# Mutating a minibinder against a Leptospira PF01863 domain protein

The target, a PF01863 domain protein from Leptospira interrogans: MEETIRKFYENYTDQKISSNRNRKRVQLSSSQNKKLRDILEKLNDSYWKIDLSNLEIFWGKYRSTTRLGHYDPTHNMIVINPILSAQSVPDFVLEYIVFHELLHVYFPVVRKKGRNIIHGKEFKELEKKFLHYRQANFWLKSKHFRKMILH

The starting design, a 90-residue minibinder: MSEVELLKEVLKILIKVADALDEDDLETSKKKVKKYFKKIFDKLEDYPDLRKEFKELYEEIISNIDAGRNSYEDNIGLIRVIFTLMDVLE

Backbone model:
């Protein structure tokens, strides 16, 4: 085996092994927890104005290596990757990820009914309505973010 | 073909996968992702352990699309592979 494929394979598998070793619970302050709720309410007031009374939002217990947020419709809760709690993450990036998850609440996808094409187009158009969409997407492609997710 | 040239070709295809995930159309994204990963699997025929890792990544991406998620921030696993390849090949 040539060294280059071996080097990639070892680095990639080492990342997976390191991620498993670092599966400890992330501790977050009460002000960080309140921040998520404040952002969610601000975004809803500015964009969709849906009923939030039964919608919860939490920081995840562990850093995910595959996603920055998700919405669980069974439990009606948004979970945000705690990697985004780092001080170096601009507020508009965290707000964008919360906005993205709130959009899934506002505009849910029905997978088994077969109209995802139309839903997908409209979802992407609504995603771009976030005031700092371009700035957030630029930051998520930055060398700083690259270093955050690889280490 | 050398391993460096092979991995550079795989990287180019993965960037096309990332571009396909920017499509407005979930069904079109899914079709393109399937097409591009078939090319990757064919190129990695002689590297079964590596091919298995890329199959796991493929399944993750397809699962995200089936859940209505084809945005950049939904596919951090893909982005990690791309960045790792860039680091090794530089």
């Amino acid at each position: 085996m040539e060294e280059t494929i071996r080097k990639f394979y070892e680095n990639y598998t080492d990342q997976k092994i390191s991620s498993n070793r670092n599966r400890k619970r992330v501790q977050l302050s009460s002000s960080q927890n309140k921040k998520l709720r404040d952002i969610l309410e601000k975004l809803n007031d500015s964009y969709w104005k849906i009923d939030l009374s039964n919608l919860e939002i939490f920081w995840g217990k562990y850093r995910s290596t595959t996603r920055l947020g998700h919405y669980d419709p069974t439990h009606n809760m948004i979970v945000i990757n705690p990697i985004l709690s780092a001080q170096s993450v601009p507020d508009f990036v965290l707000e964008y990820i919360v906005f993205h998850e709130l959009l899934h609440v506002y505009f849910p996808v029905v997978r088994k009914k077969g109209r995802n094409i139309i839903h997908g187009k409209e979802f992407k158009e609504l995603e771009k309505k976030f005031l700092h969409y371009r700035q957030a997407n630029f930051w998520l492609k930055s060398k700083h973010f690259r270093k955050m997710i690889l280490h | 073909m050398s391993e460096v040239e092979l991995l550079k070709e795989v990287l180019k295809i993965l960037i096309k996968v990332a571009d396909a995930l920017d499509e407005d159309d979930l069904e079109t994204s899914k079709k393109k992702v399937k097409k591009y990963f078939k090319k990757i699997f064919d190129k990695l025929e002689d590297y079964p352990d590596l091919r298995k890792e890329f199959k796991e990544l493929y399944e993750e991406i397809i699962s995200n699309i089936d859940a209505g998620r084809n945005s950049y921030e939904d596919n951090i696993g893909l982005i990690r592979v791309i960045f790792t390849l860039m680091d090794v090949l530089e």

The site runs across several parts of the target. Its N-terminal helix presents I5, F8 and Y12 to the binder's helices. Its loop from T65 to L68 and its C-terminal R146, I149 and L150 lie against binder helix 4. A more polar patch around target H100, E101 and H104 receives the binder loop that joins helices 3 and 4.

All the structures here, and all the effects on binding, come from computational prediction, not from measurements at the bench. Mutations are always in the binder, and each candidate is built on and compared with the working design, meaning the best one so far.

## 1. D74→L and L85→I

The combination of D74→L and L85→I is expected to hurt badly. In the binder loop, D74 hydrogen-bonds to target H100, though it sits near the like charge of target E101. Leucine removes that repulsion but can only rest against the histidine. The neighboring binder residues S71, Y72 and E73 also lose hydrogen bonds to the target. On helix 4, isoleucine meets target F8 just as leucine does, so the loop mutation is the likelier cause, although the pair cannot prove it.

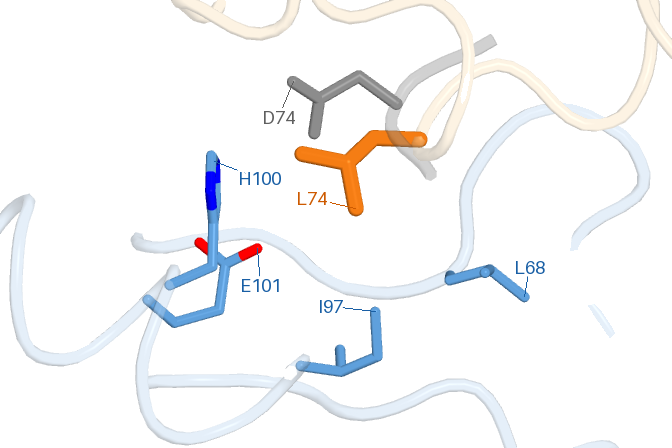
D74→L beside target L68, I97, H100 and E101, with the old side chain gray, the new one orange and the target residues blue. Throughout, dashed lines are the polar contacts of just the one model drawn; the text follows the consensus of the predictions, so the two can differ.

## 2. D66→Q and R80→N

With D66→Q and R80→N, the candidate is a poorer predicted binder. Position 66, on helix 3, has no lasting contact in either form. R80 reaches out from helix 4 to lie along target T65, I149 and L150, and hydrogen-bonds to target Q15 and the I149 backbone. Asparagine is also polar but much shorter, and only brushes this region. Lost reach is a plausible explanation.

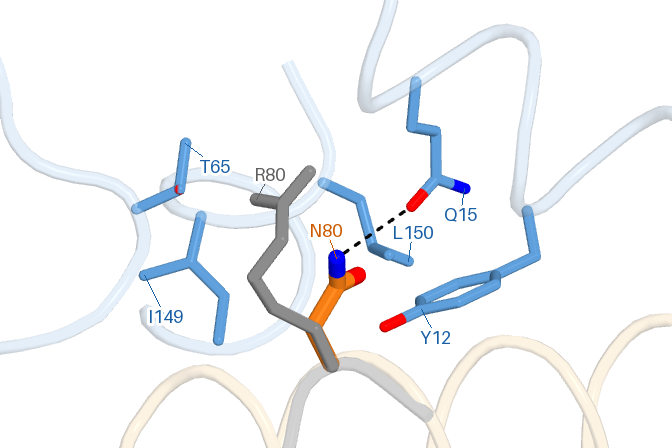
R80→N with target Y12, Q15, T65, I149 and L150.

## 3. R80→A and D87→E

The predicted effect of R80→A with D87→E is negative. Alanine gives up the arginine's hydrogen bonds and scarcely reaches target I149 and L150. Farther along helix 4, glutamate keeps the charge of D87 but loses its salt bridge to target R146. Either mutation could contribute, though a second setback on shortening R80 suggests that its long side chain matters.

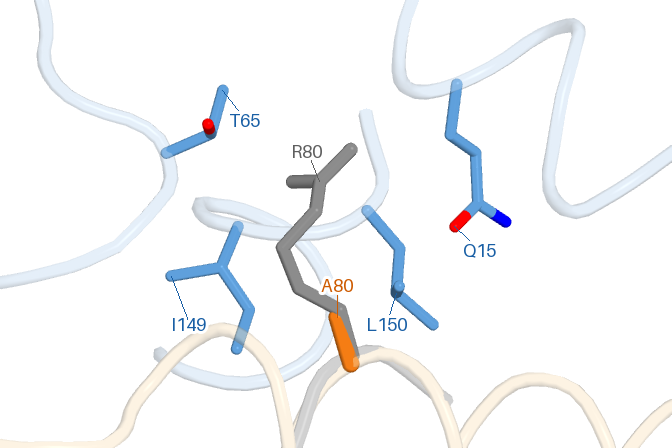
R80→A with target Q15, T65, I149 and L150.

## 4. L7→W

L7→W is computed to be roughly neutral. On helix 1, leucine touches target T4 and I5, and the larger indole extends to target F8 as well. Elsewhere, binder E90 gains a salt bridge to target R146, while binder T84 loses its hydrogen bond to target Q15. Gains and losses appear to cancel, and the tryptophan is not kept.

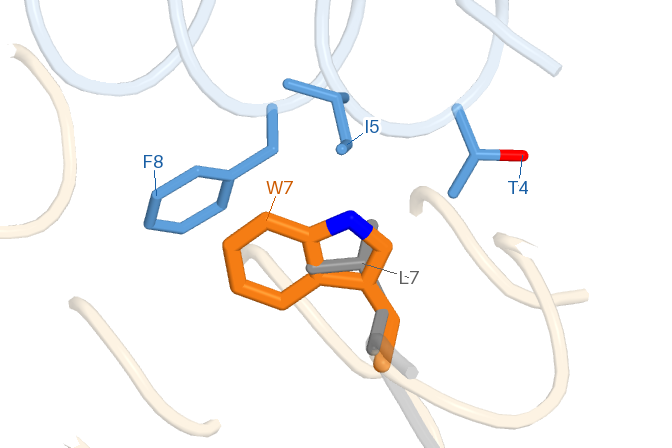
L7→W with target T4, I5 and F8.

## 5. D25→S and L26→F

Pairing D25→S with L26→F leaves predicted binding about the same. D25, in the loop before helix 2, only grazes target K121, so serine has little to lose. Phenylalanine keeps the leucine's contact with target G120 and adds target I118, but binder I79 slips off target I149. The extra aromatic surface brings no evident net benefit, and neither mutation is retained.

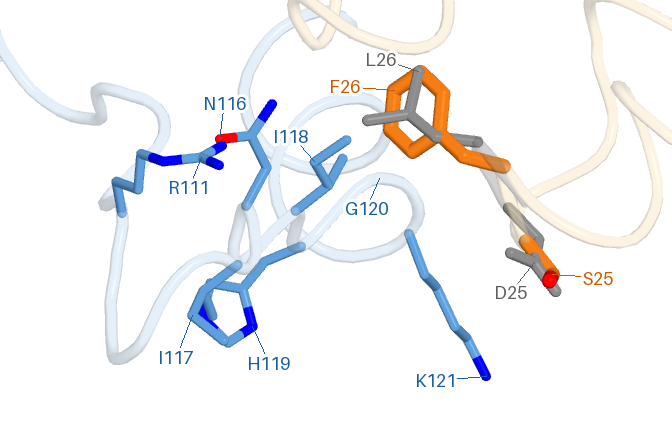
L26→F and D25→S with target R111 and the stretch from N116 to K121.

## 6. R69→M

R69→M is inferior by the score. From the binder loop, arginine forms a salt bridge with target E101 and leans against target H104. Methionine is long and flexible but uncharged, and it trades both interactions for a glancing approach to target R67. This suggests that the position needs a positive charge opposite the target's glutamate.

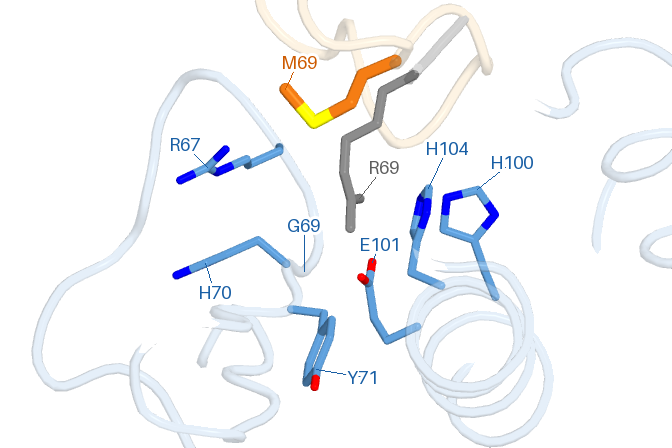
R69→M with nearby target residues, including R67, H100, E101 and H104.

## 7. M86→E

M86→E is expected to help, and this candidate replaces the starting sequence as the working design. The methionine on helix 4 hardly engages target R146, whereas glutamate forms a salt bridge with it. The backbone of binder F83 also gains a hydrogen bond to that arginine, and binder V88 meets target T4. The gain belongs to this single mutation, most likely because it gives a nearby positive charge a complementary partner.

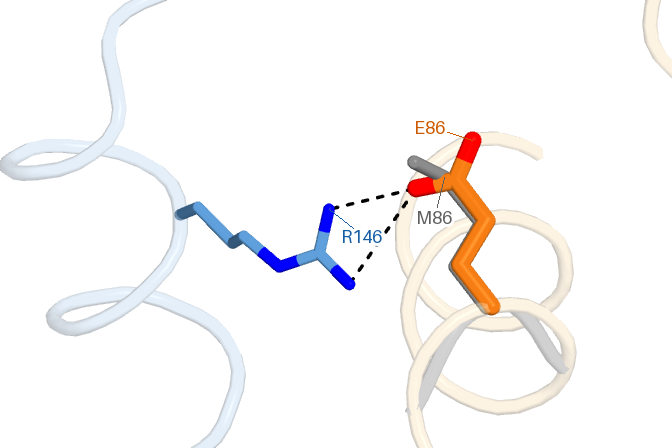
M86→E with target R146.

## 8. E73→L and D74→L

Together, E73→L and D74→L are computed to be strongly unfavorable. E73 hydrogen-bonds to target Y96 and H100, and through its backbone to target L68. Leucine there offers only nonpolar contact with target Y96 and L140. Position 74 again loses its hydrogen bond to target H100, and binder S71 and Y72 again lose theirs to target E127 and L140. The resemblance to candidate 1 points toward the shared D74→L, though that mutation is not tested alone.

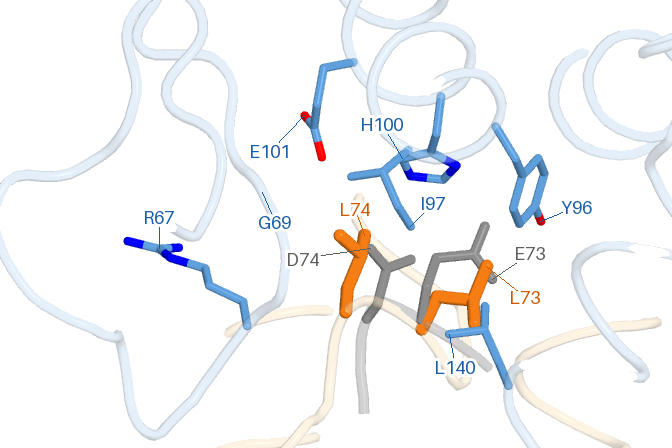
E73→L and D74→L with target R67, G69, Y96, I97, H100, E101 and L140.

## 9. I76→L and V81→A

I76→L with V81→A gives a better predicted binder, and both are carried forward. Near the start of helix 4, leucine preserves the backbone hydrogen bond to target T66. It leaves target F145 and I149 and lies along the target loop from T65 to L68. Alanine at 81 gives up the valine's contacts with target F8 and Y12.

The binder also repositions, bringing its E3 and L7 against target F8. A smaller residue at 81 and different branching at 76 may allow a better seating, but their contributions cannot be separated.

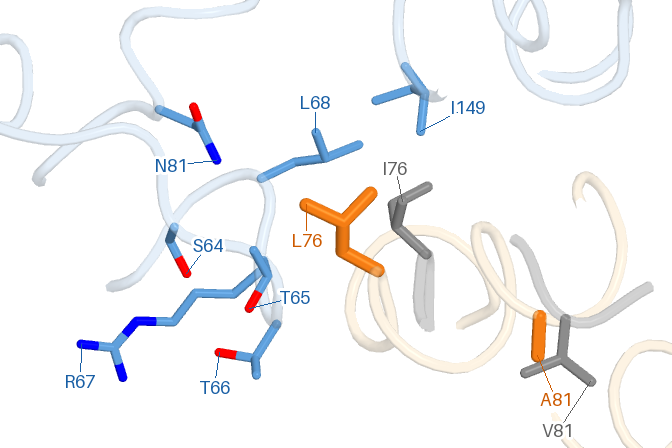
I76→L and V81→A with target S64 through L68, N81 and I149.

## 10. R69→N

R69→N has a negative predicted effect. Asparagine hydrogen-bonds to target H104, but the arginine's salt bridge to target E101 is gone. A new salt bridge between binder D24 and target K128 does not rescue the candidate. A nonpolar and a polar replacement have now both fallen short, which strengthens the inference that the charge at 69 is useful.

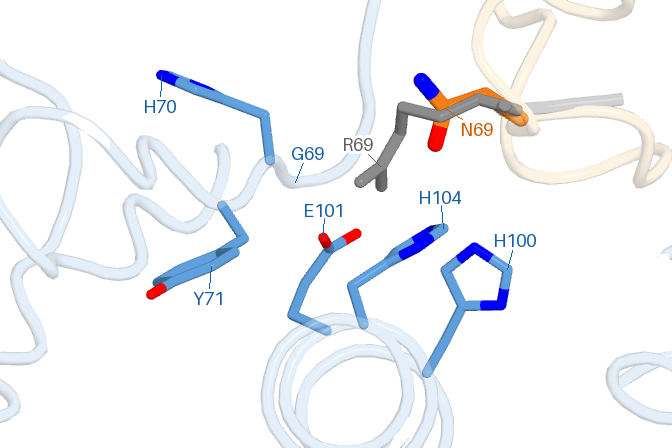
R69→N with target G69, H70, Y71, H100, E101 and H104.

## 11. Y72→H and L85→N

The candidate carrying Y72→H and L85→N is a far poorer predicted binder. In the working design, loop residue Y72 lies against target L140 and K141 and hydrogen-bonds to the L140 backbone, while binder L85 touches target I5. The mutant cannot be placed reliably on the target, so there are no new contacts to interpret. Histidine has less reach than tyrosine, and asparagine is a poor substitute for a hydrophobic helix residue, so either could be responsible.

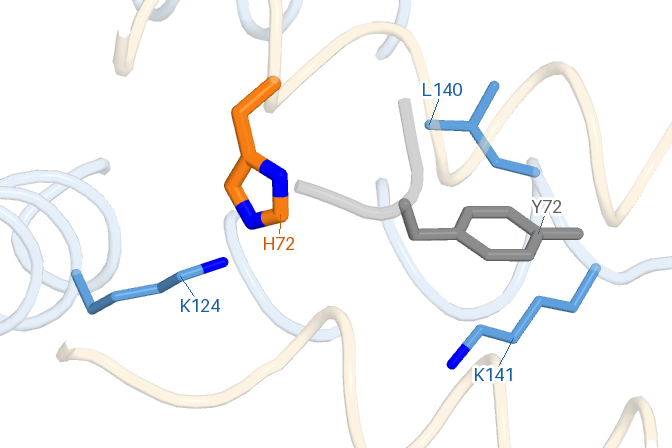
Y72→H, overlaid on the working design's pose, with target K124, L140 and K141.

## 12. D87→E

On its own, D87→E makes essentially no predicted difference. In the current pose, aspartate forms a salt bridge with target R6 and touches target L150. Glutamate keeps the latter contact and exchanges the salt bridge for a hydrogen bond to target H151. The trade appears even, and D87 stays. This hints that R80→A is the costly part of candidate 3, although the pose there is different.

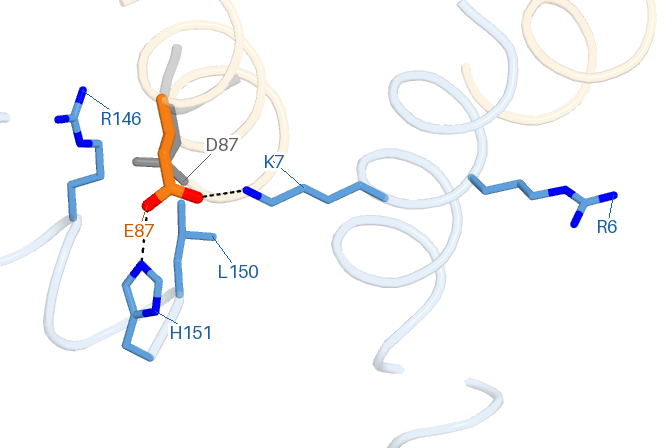
D87→E with target R6, K7, R146, L150 and H151.

## 13. L7→Y and E73→V

L7→Y plus E73→V is superior by the score, and both enter the working design. Leucine at 7 touches target F8 and Y9. As the binder shifts again, tyrosine covers target T4, I5 and F8 and hydrogen-bonds to the backbone of the first two.

Valine at 73 loses the glutamate's hydrogen bonds but stays against target Y96, I97 and H100, and it removes a negative charge near target E127. Relief of that repulsion, the tyrosine's new bonds, or both could explain the gain. Position 73 evidently need not be acidic, which adds to the suspicion of D74→L in candidate 8.

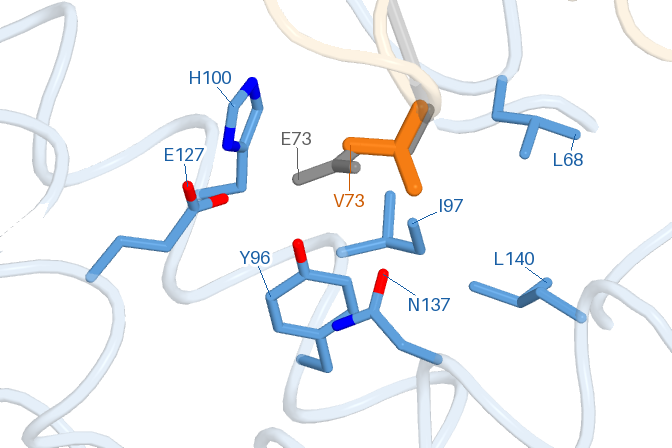
E73→V with target L68, Y96, I97, H100, E127, N137 and L140.

## 14. E86→P

E86→P is expected to hurt severely. The salt bridge to target R146 disappears, leaving only a faint contact. Binder V73, R80 and D87 also lose interactions with target I97, T65 and L150, respectively. Methionine lacks the salt bridge too, at a smaller cost, so charge is probably only part of the story. Proline has no backbone NH to donate and likely distorts helix 4.

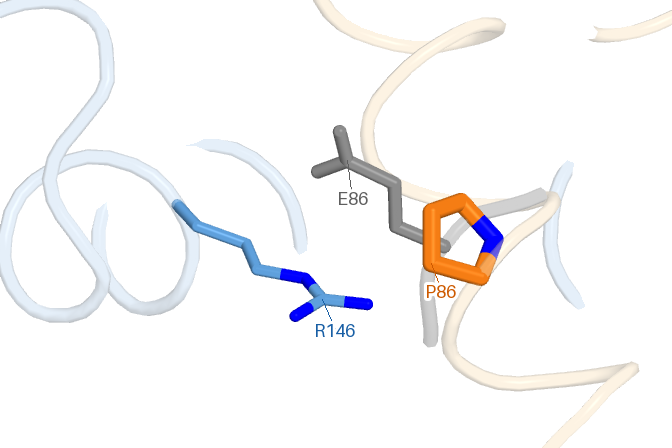
E86→P with target R146.

## 15. E53→K and A81→R

The predicted effect of E53→K with A81→R is about neutral, and neither is adopted. On helix 3, reversing the charge removes the salt bridge to target K16 and the contact with target Y9, leaving the one with target T13. Arginine at 81 touches target Y12, as alanine does. Binder R80 gains a hydrogen bond to the target I149 backbone, while binder E3 and Y7 lose bonds near the target's N-terminus. The contacts do not clearly explain why these losses cost so little.

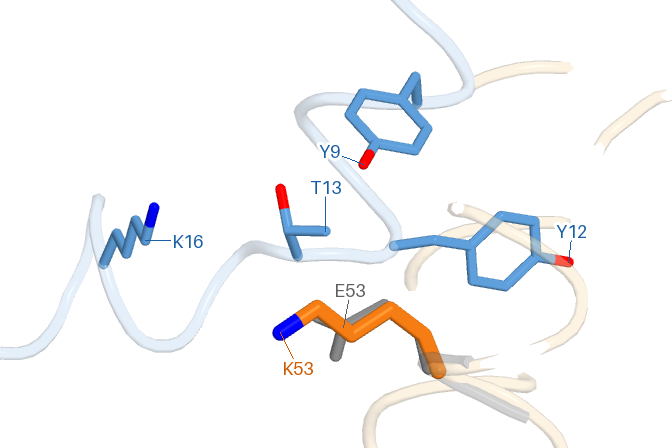
E53→K with target Y9, Y12, T13 and K16.

## The final design

Candidate 13 is the best overall, carrying L7→Y, E73→V, I76→L, V81→A and M86→E. It is a far better predicted binder than the starting design, and its interface is modelled with confidence.

Its sequence: MSEVELYKEVLKILIKVADALDEDDLETSKKKVKKYFKKIFDKLEDYPDLRKEFKELYEEIISNIDAGRNSYVDNLGLIRAIFTLEDVLE

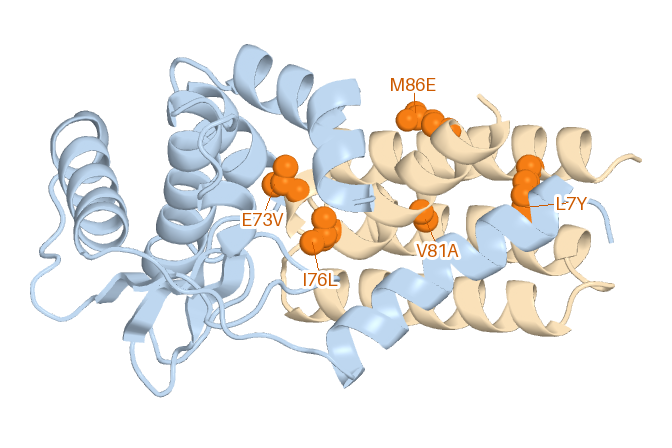
The final complex, with the target pale blue, the binder pale orange and the side chains that differ from the start as orange spheres.

## What this target wants from a binder

The predictions favor an intact helix 4 as the center of the interface. The clearest preference is for glutamate at binder position 86, opposite target R146. A long arginine at 80 appears valuable for reaching target Q15, T65 and I149, and leucine at 76 with alanine at 81 is favored as a pair. In the final model, binder F83 covers the target's C-terminal helix, while binder L50, F54, L85 and V88 gather hydrophobic surface around target F8.

In the binder loop, the predictions favor arginine at 69 opposite target E101 and, less directly, aspartate at 74 hydrogen-bonded to target H100. Valine at 73, against target Y96 and I97, does well in combination with tyrosine at 7 on helix 1.

The binder changes to avoid are proline at 86, neutral replacements at 69, short side chains at 80, leucine at 74, and histidine at 72 combined with asparagine at 85, though only the first two rest on single mutations. Simply adding bulk, as with tryptophan at 7 or phenylalanine at 26, brings no predicted benefit.